Designing a minibinder against a glyoxalase/bleomycin resistance/dioxygenase family protein

A loop tryptophan is the most distinctive residue of this site on the target, a glyoxalase/bleomycin resistance/dioxygenase family protein. The starting design is an 85-residue minibinder that faces it with two helices. All structures and binding effects here are computed estimates that experiments would have to confirm.

Target sequence: MKFVCPLIVVEDIAVSRRFYEDCLGQKVKYDFGVDVQFEGDFSIHQKAHFQSLLGEEGRFPVTPKSHAGELYFETDDVDAALLRLKQAGVEFIHAVREQPWGQRVMRLYDPDGHIIEVGESLESAVARLHEQGLSIDGISQKTGMPKEFVERVIQA

Starting binder sequence: SEALRRARASIQEMLEYLAPQFPEEPGDIPVRLRVELIDDDSGETESAEADFALPDLGYLRDLARYIARNAEPLGYRAVVSEVPQ

Predicted starting complex, target first:
């Protein structure tokens, strides 16, 4: 059996597409109107259409903010992502925080109350720690990344 | 294989660097993590382990995902688990 694609249920495809494309930079792979798949892969499915596939619409409620799952994304620029999400009026679960290993993370809701986690990429964390004045050895120890990787990121 | 043993050594070094990022405090939760590297073609495995002092168990999932993401470029399937007492 092969895992191919998780699906999330959304109220309005156009609203969700603007969120995932404009705020999170996602690229559409397939567009079937009420069912849109992004590269990665994950898909958004319009609620009424999805419920009709399951059977009678009233038997299968879809609950916003169920907290039953999350989508995790990585960004090369946390500050730019944060600014874009704030400008879009996104509801945050928690502000940007730095994990003990140097990675910054934030959690927020999409337009339908699905949990979105955005984490800093390894390259971005290394570059930021270097700009803050940490040595190659210090960055390697903090992040657990090999010195060779840290050097490549800094020299790029 | 030698490649798999080298990958294991890289993971062991990573765990040893990450553990001190959780300075031991009263009330911290002691957790031992194992990273198993699996060659799906041969069935050969290697493992690395280290002890962590977590402020709360919420860090366990985030740390395990971070470790797994860092292991991905080594080319082996990485399974992160807690070692039972």
């Amino acid at each position: 059996m092969k895992f191919v694609c998780p699906l999330i249920v959304v109220e309005d495809i156009a609203v969700s597409r603007r969120f995932y494309e404009d705020c999170l930079g996602q690229k559409v792979k397939y567009d079937f109107g009420v069912d849109v798949q992004f590269e990665g892969d994950f898909s958004i499915h319009q609620k009424a259409h999805f419920q009709s596939l399951l059977g009678e619409e009233g038997r299968f409620p879809v609950t916003p903010k169920s907290h039953a799952g999350e989508l995790y994304f990585e960004t090369d620029d946390v500050d730019a992502a944060l600014l874009r999400l704030k400008q879009a009026g996104v509801e945050f679960i928690h502000a940007v925080r730095e994990q003990p290993w140097g990675q910054r993370v934030m959690r927020l809701y999409d337009p339908d109350g699905h949990i979105i986690e955005v984490g800093e990429s390894l390259e971005s964390a290394v570059a930021r720690l270097h700009e803050q004045g940490l040595s190659i050895d210090g960055i390697s120890q903090k992040t657990g990344m090999p010195k060779e990787f840290v050097e490549r990121v800094i020299q790029a | 294989s030698e490649a798999l043993r080298r990958a294991r050594a890289s993971i062991q070094e990573m765990l040893e660097y990450l553990a001190p990022q959780f300075p031991e405090e009263p009330g911290d939760i002691p957790v031992r993590l194992r990273v198993e590297l699996i060659d799906d073609d041969s069935g050969e495995t290697e493992s690395a382990e280290a002890d962590f002092a977590l402020p709360d168990l919420g860090y366990l999932r985030d740390l395990a995902r971070y470790i797994a993401r860092n292991a991905e470029p080594l080319g082996y399937r990485a399974v992160v688990s807690e070692v039972p007492q």

The first trial changes the binder by p.Arg5Ala, at a helix 1 position with no lasting target contact. What follows for predicted binding is no net effect, so the starting design remains the running best. Alanine makes no contact either, which probably explains the indifference, although binder Gln21 loses its hydrogen bond to the backbone of target Gln141.

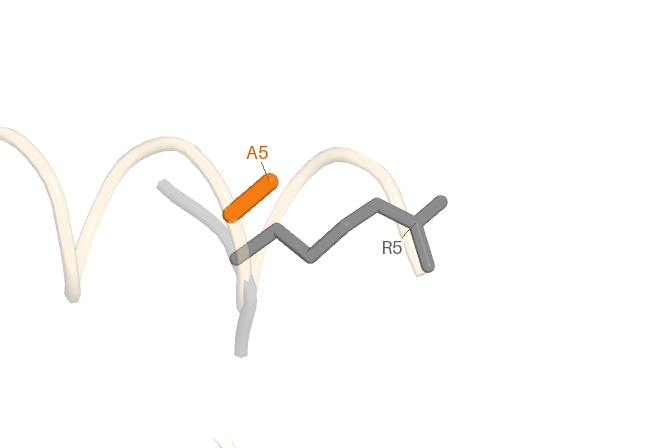
The p.Arg5Ala site, with the old side chain gray and the new one orange; target residues, blue in close-ups, are too distant to appear. These views use one predicted model apiece and draw its polar contacts as dashes; a bond that most other predictions lack is treated as absent in the text.

Binder Tyr66, in helix 2, rests against target Trp101, Leu122 and Thr143 and hydrogen-bonds to the Thr143 backbone. The prediction for p.Tyr66Gly on this target: probable impairment, and a large one. The variant cannot be placed reliably on the target. Removing the side chain likely sacrifices packing while making the helix more flexible.

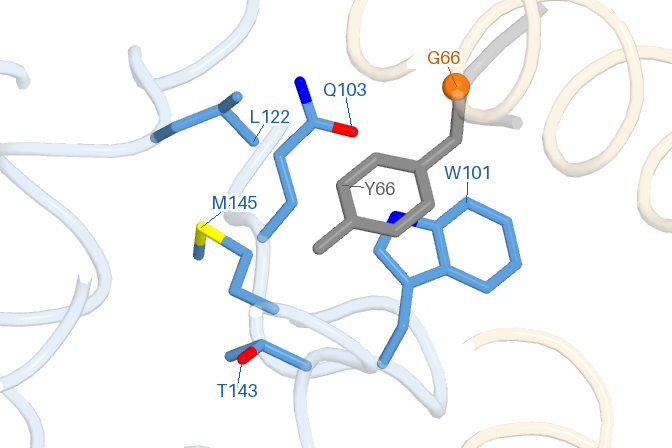
The p.Tyr66Gly variant laid onto the earlier pose, with target Trp101, Leu122 and Thr143.

The mutation p.Tyr66Glu replaces the same ring with an acid. Its computed effect on binding, judged against the running best, is neutral, and tyrosine stays. Glutamate touches and hydrogen-bonds to target Trp101, while binder Gln21 and Arg69 gain hydrogen bonds. These polar contacts may offset the lost ring.

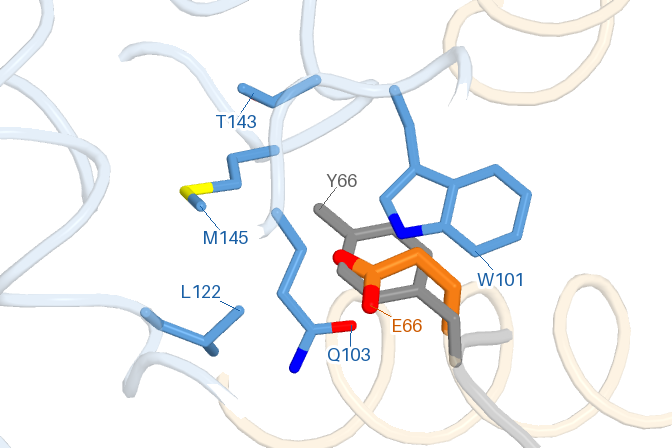
The p.Tyr66Glu site beside target Trp101, Leu122 and Thr143.

Next the binder is changed by p.Tyr17Arg, where the helix 1 tyrosine lies over target Ser140, Gln141 and Gly144. Predicted binding is enhanced, and the mutation is carried forward. Arginine still covers Gln141 and Gly144 and adds hydrogen bonds to Ser140 and the Gly144 backbone. Those bonds may help, or an aliphatic chain may simply fit this helix end better than a ring.

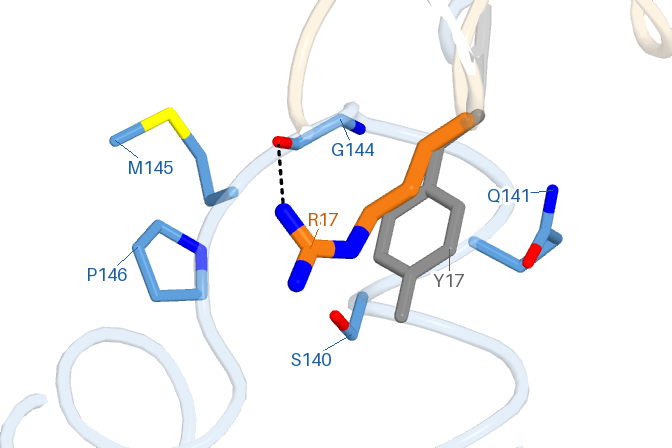
The p.Tyr17Arg site with target Ser140, Gln141 and Gly144.

Binder Phe22, in a loop, sits against target Pro100 and Trp101. The modelled verdict on p.Phe22Tyr: probable impairment, so phenylalanine stays. Tyrosine touches the same residues, leaving the loss unexplained by contacts, though partly burying a hydroxyl could carry a cost.

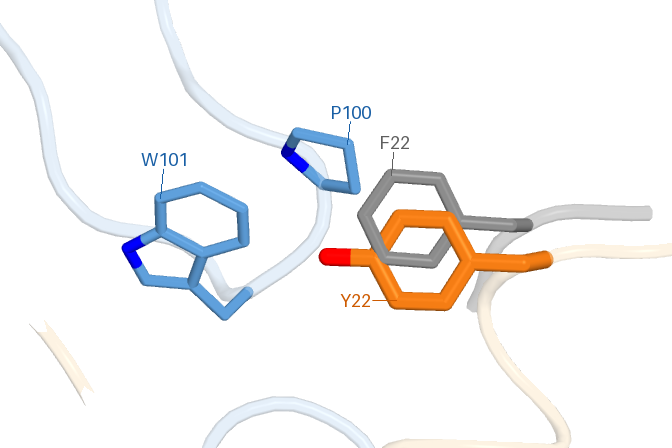
The p.Phe22Tyr site with target Pro100 and Trp101.

One trial combines p.Met14Tyr and p.Arg61His. Binder Met14, in helix 1, touches target Gly144, while binder Arg61, in helix 2, forms salt bridges with target Glu70 and Glu117 near target Arg107. The predicted effect on binding is a reduction, and neither is kept. Tyr14 still meets Gly144, but His61 only grazes Glu70, and binder Arg17 loses its bond to target Ser140. The missing salt bridges are a plausible cause, though the mutations are not tested separately.

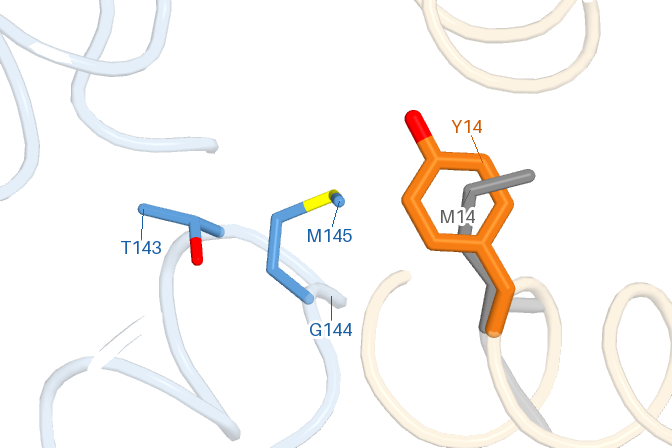
The p.Met14Tyr site with target Thr143, Gly144 and Met145.

Farther along helix 2, the binder takes p.Asn70Tyr and p.Pro73Trp. Asn70 currently touches target Met145, and Pro73 has no stable partner. What follows is enhanced predicted binding, and both join the running best. Tyr70 lies against target Met145 and Pro146, and Trp73 reaches target Phe149 and Arg152. Binder Leu18 and Tyr59 gain contact with target Trp101, although binder Asp62 loses its salt bridge to target Arg107. Broader nonpolar coverage and removal of a helix proline could both contribute.

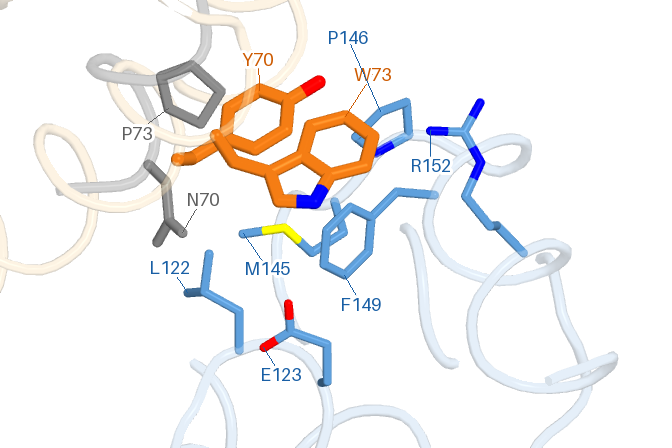
The p.Asn70Tyr and p.Pro73Trp sites with target Met145, Pro146, Phe149 and Arg152.

Binder Arg17 hydrogen-bonds to target Ser140 and the Gly144 backbone. The forecast for p.Arg17Leu on this target: probable improvement, and leucine is adopted. It gives up those bonds but still packs against target Gln141 and Gly144. Binder Glu13 and Met14 now meet target Pro146, and binder Tyr70 reaches target Phe149. A compact, helix-friendly side chain seems worth more here than hydrogen bonds that compete with water.

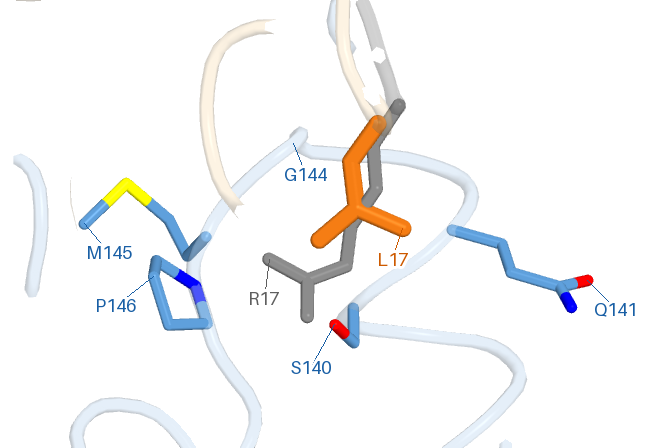
The p.Arg17Leu site with target Ser140, Gln141, Gly144 and Pro146.

The pair p.Leu18Phe and p.Trp73Leu alters a helix 1 leucine touching target Trp101 and Gly144, and the tryptophan lying on target Phe149 and Arg152. Judged against the running best, the computed effect is reduced binding, so both are dropped. Phe18 keeps the same partners, while Leu73 touches target Leu122 and Phe149 but not Arg152. Crowding at 18 or thinner coverage at 73 could be responsible.

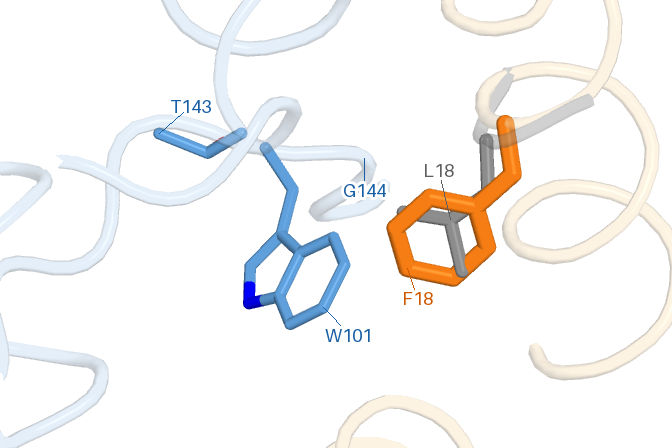
The p.Leu18Phe site with target Trp101, Thr143 and Gly144.

The binder is then changed by p.Arg65Asp, at a helix 2 arginine that pairs with target Glu70 and Glu117 and leans on target Tyr72. A large predicted impairment follows, and arginine stays. Aspartate holds no persistent contact, and binder Leu17 and Arg69 lose some packing. A short acid is presumably both unable to reach Tyr72 and repelled by the glutamates.

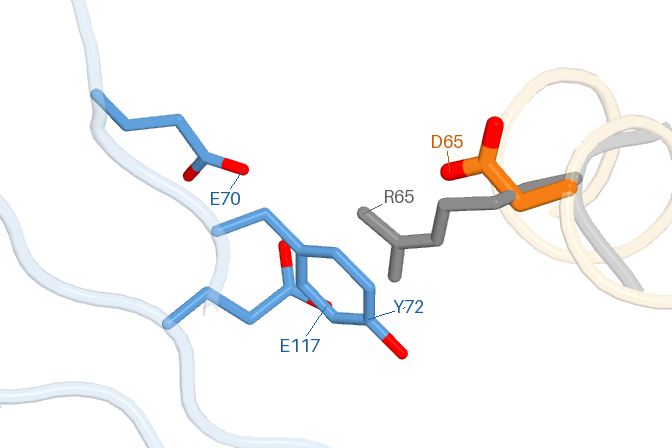
The p.Arg65Asp site with target Glu70, Tyr72 and Glu117.

Binder Tyr66 now nestles among target Trp101, Gln103, Leu122 and Met145, still bonded to the Thr143 backbone. The prediction for p.Tyr66Pro: probable severe impairment, so it is discarded. Proline retains only Trp101 and Leu122 as partners. Lacking a backbone NH, it likely also distorts helix 2, and a new salt bridge from binder Arg69 to target Glu123 does not rescue it.

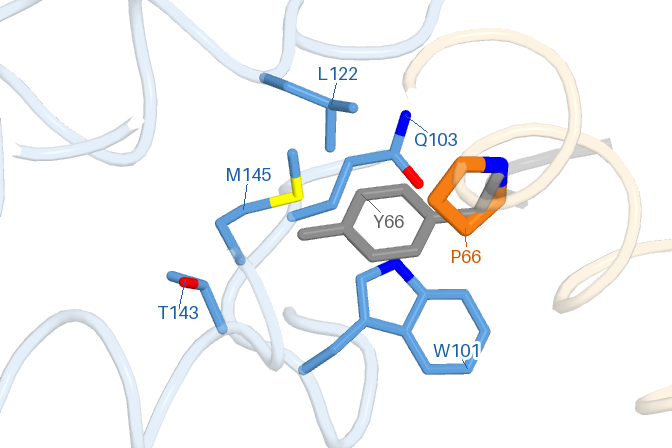
The p.Tyr66Pro site with target Trp101, Gln103, Leu122 and Met145.

Another trial pairs p.Tyr66His, in that same pocket, with p.Leu17Gln, where leucine covers target Gln141 and Gly144. The expected effect on binding is a large reduction, and the running best stands. Gln17 merely brushes the target. His66 keeps the backbone hydrogen bond but loses target Gln103, and binder Leu18 slips off target Trp101. Looser packing at either position could explain the result.

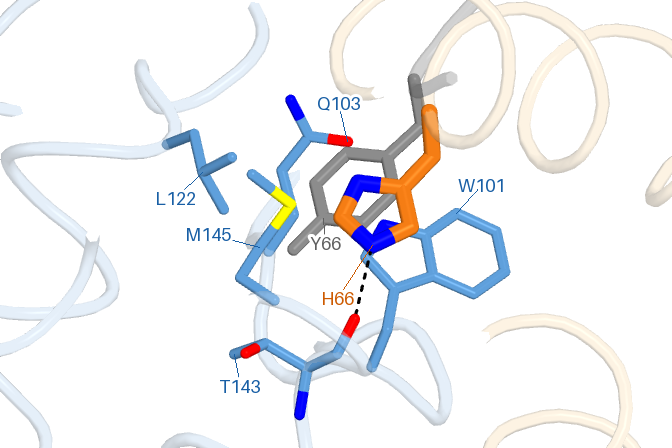
The p.Tyr66His site with target Trp101, Gln103 and Thr143.

The binder next receives p.Arg65Phe and p.Arg69Gln. Arg65 bridges target Glu70 and Glu117, while Arg69, a helical turn away, forms a salt bridge with target Glu74 and touches target Leu122. Modelled binding is greatly impaired, so both arginines remain. Phe65 still packs against target Tyr72, and Gln69 hydrogen-bonds to Glu74 and keeps Leu122, but their salt bridges are gone. This suggests that the acidic patch prefers positive partners, without showing which mutation costs more.

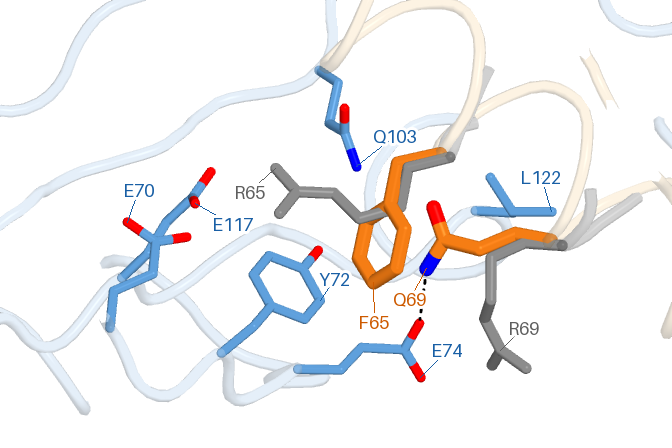
The p.Arg65Phe and p.Arg69Gln sites with target Glu70, Tyr72, Glu74 and Glu117.

Neither binder Pro20, in helix 1, nor binder Glu82, in strand 3, has a steady hold on the target. The computed outlook for p.Pro20Leu with p.Glu82Val: probable improvement, and both are carried forward. The new residues also stay off the target, though binder Gln21 gains contact with target Trp101. Direct contacts do not explain the gain. Leucine suits helices and valine suits strands, so a steadier fold is one possibility.

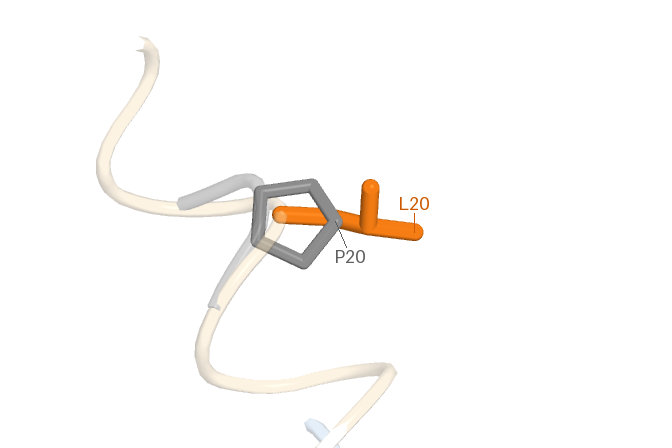
The p.Pro20Leu site, with no target residue near enough to draw.

The mutations p.Met14Leu and p.Tyr59Phe alter a methionine touching target Pro146 and a helix 2 tyrosine resting on target Pro100 and Trp101. Their predicted effect on binding, judged against the running best, is a reduction, and neither is retained. Leu14 meets target Gly144 instead of Pro146, Phe59 keeps its partners, and binder Leu17 loses target Gln141. Shifted helix 1 packing may be to blame, but so may the missing hydroxyl.

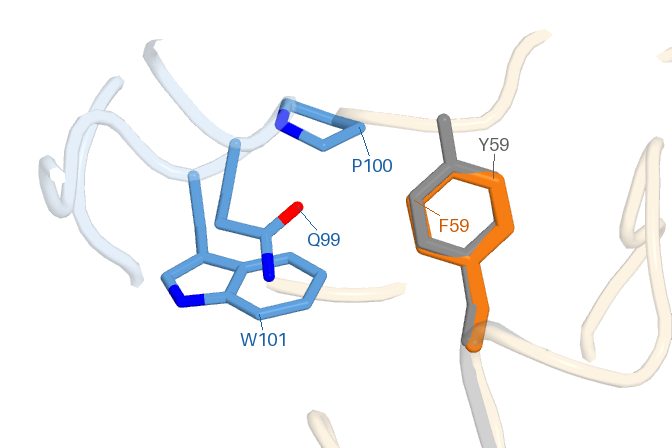
The p.Tyr59Phe site with target Gln99, Pro100 and Trp101.

The binder is changed by p.Tyr66Trp, enlarging the ring held among target Trp101, Gln103, Leu122 and Met145. No net effect on binding is predicted, so tyrosine stays. Tryptophan reproduces that packing and the hydrogen bond to the target's Thr143 backbone, suggesting that the pocket accepts extra bulk without rewarding it.

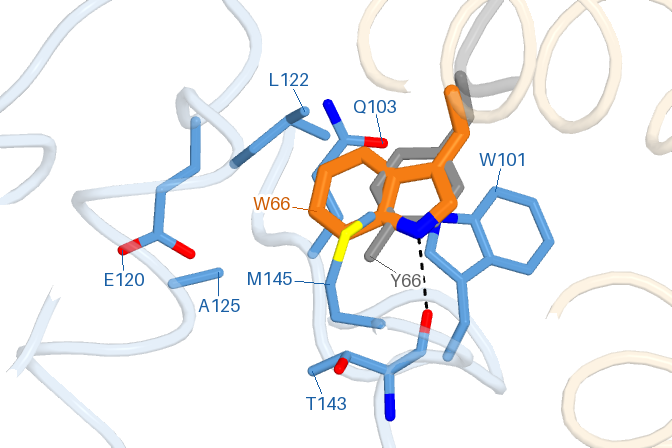
The p.Tyr66Trp site with target Trp101, Gln103, Leu122, Thr143 and Met145.

The overall best design carries p.Tyr17Leu, p.Pro20Leu, p.Asn70Tyr, p.Pro73Trp and p.Glu82Val. It is predicted to bind far better than the start, with a confidently modelled interface.

Final binder sequence: SEALRRARASIQEMLELLALQFPEEPGDIPVRLRVELIDDDSGETESAEADFALPDLGYLRDLARYIARYAEWLGYRAVVSVVPQ

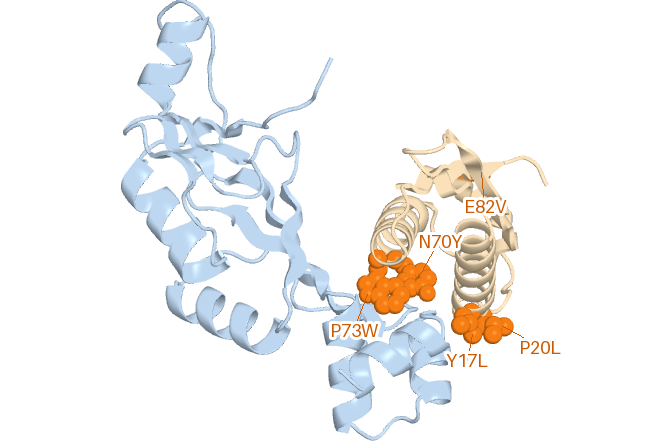
The whole final complex, with the target pale blue, the binder pale orange and side chains that differ from the start as orange spheres.

The predictions favor a binder that surrounds the target's Pro100 and Trp101 with nonpolar and aromatic side chains, here Leu18, Phe22, Tyr59 and Leu63, with Gln21 and Asp62 supplying hydrogen bonds nearby. Binder position 66 is best served by a helix-compatible side chain that both packs and hydrogen-bonds. Tyrosine, tryptophan and glutamate fare about equally, whereas glycine and proline are heavily penalized. Opposite target Glu70, Glu74 and Glu117, the predictions favor keeping binder arginines at 61, 65 and 69, though only 65 is tested alone.

Over target Gln141 and Gly144, they prefer leucine at binder position 17 to arginine or tyrosine. They also favor binder Tyr70 and Trp73 together, covering target Met145, Pro146, Phe149 and Arg152, and binder Leu20 and Val82 together, away from the target. What they discourage is an acid facing the glutamate patch, loss of the salt bridges there, an added hydroxyl at binder position 22, and helix breakers in the middle of the interface.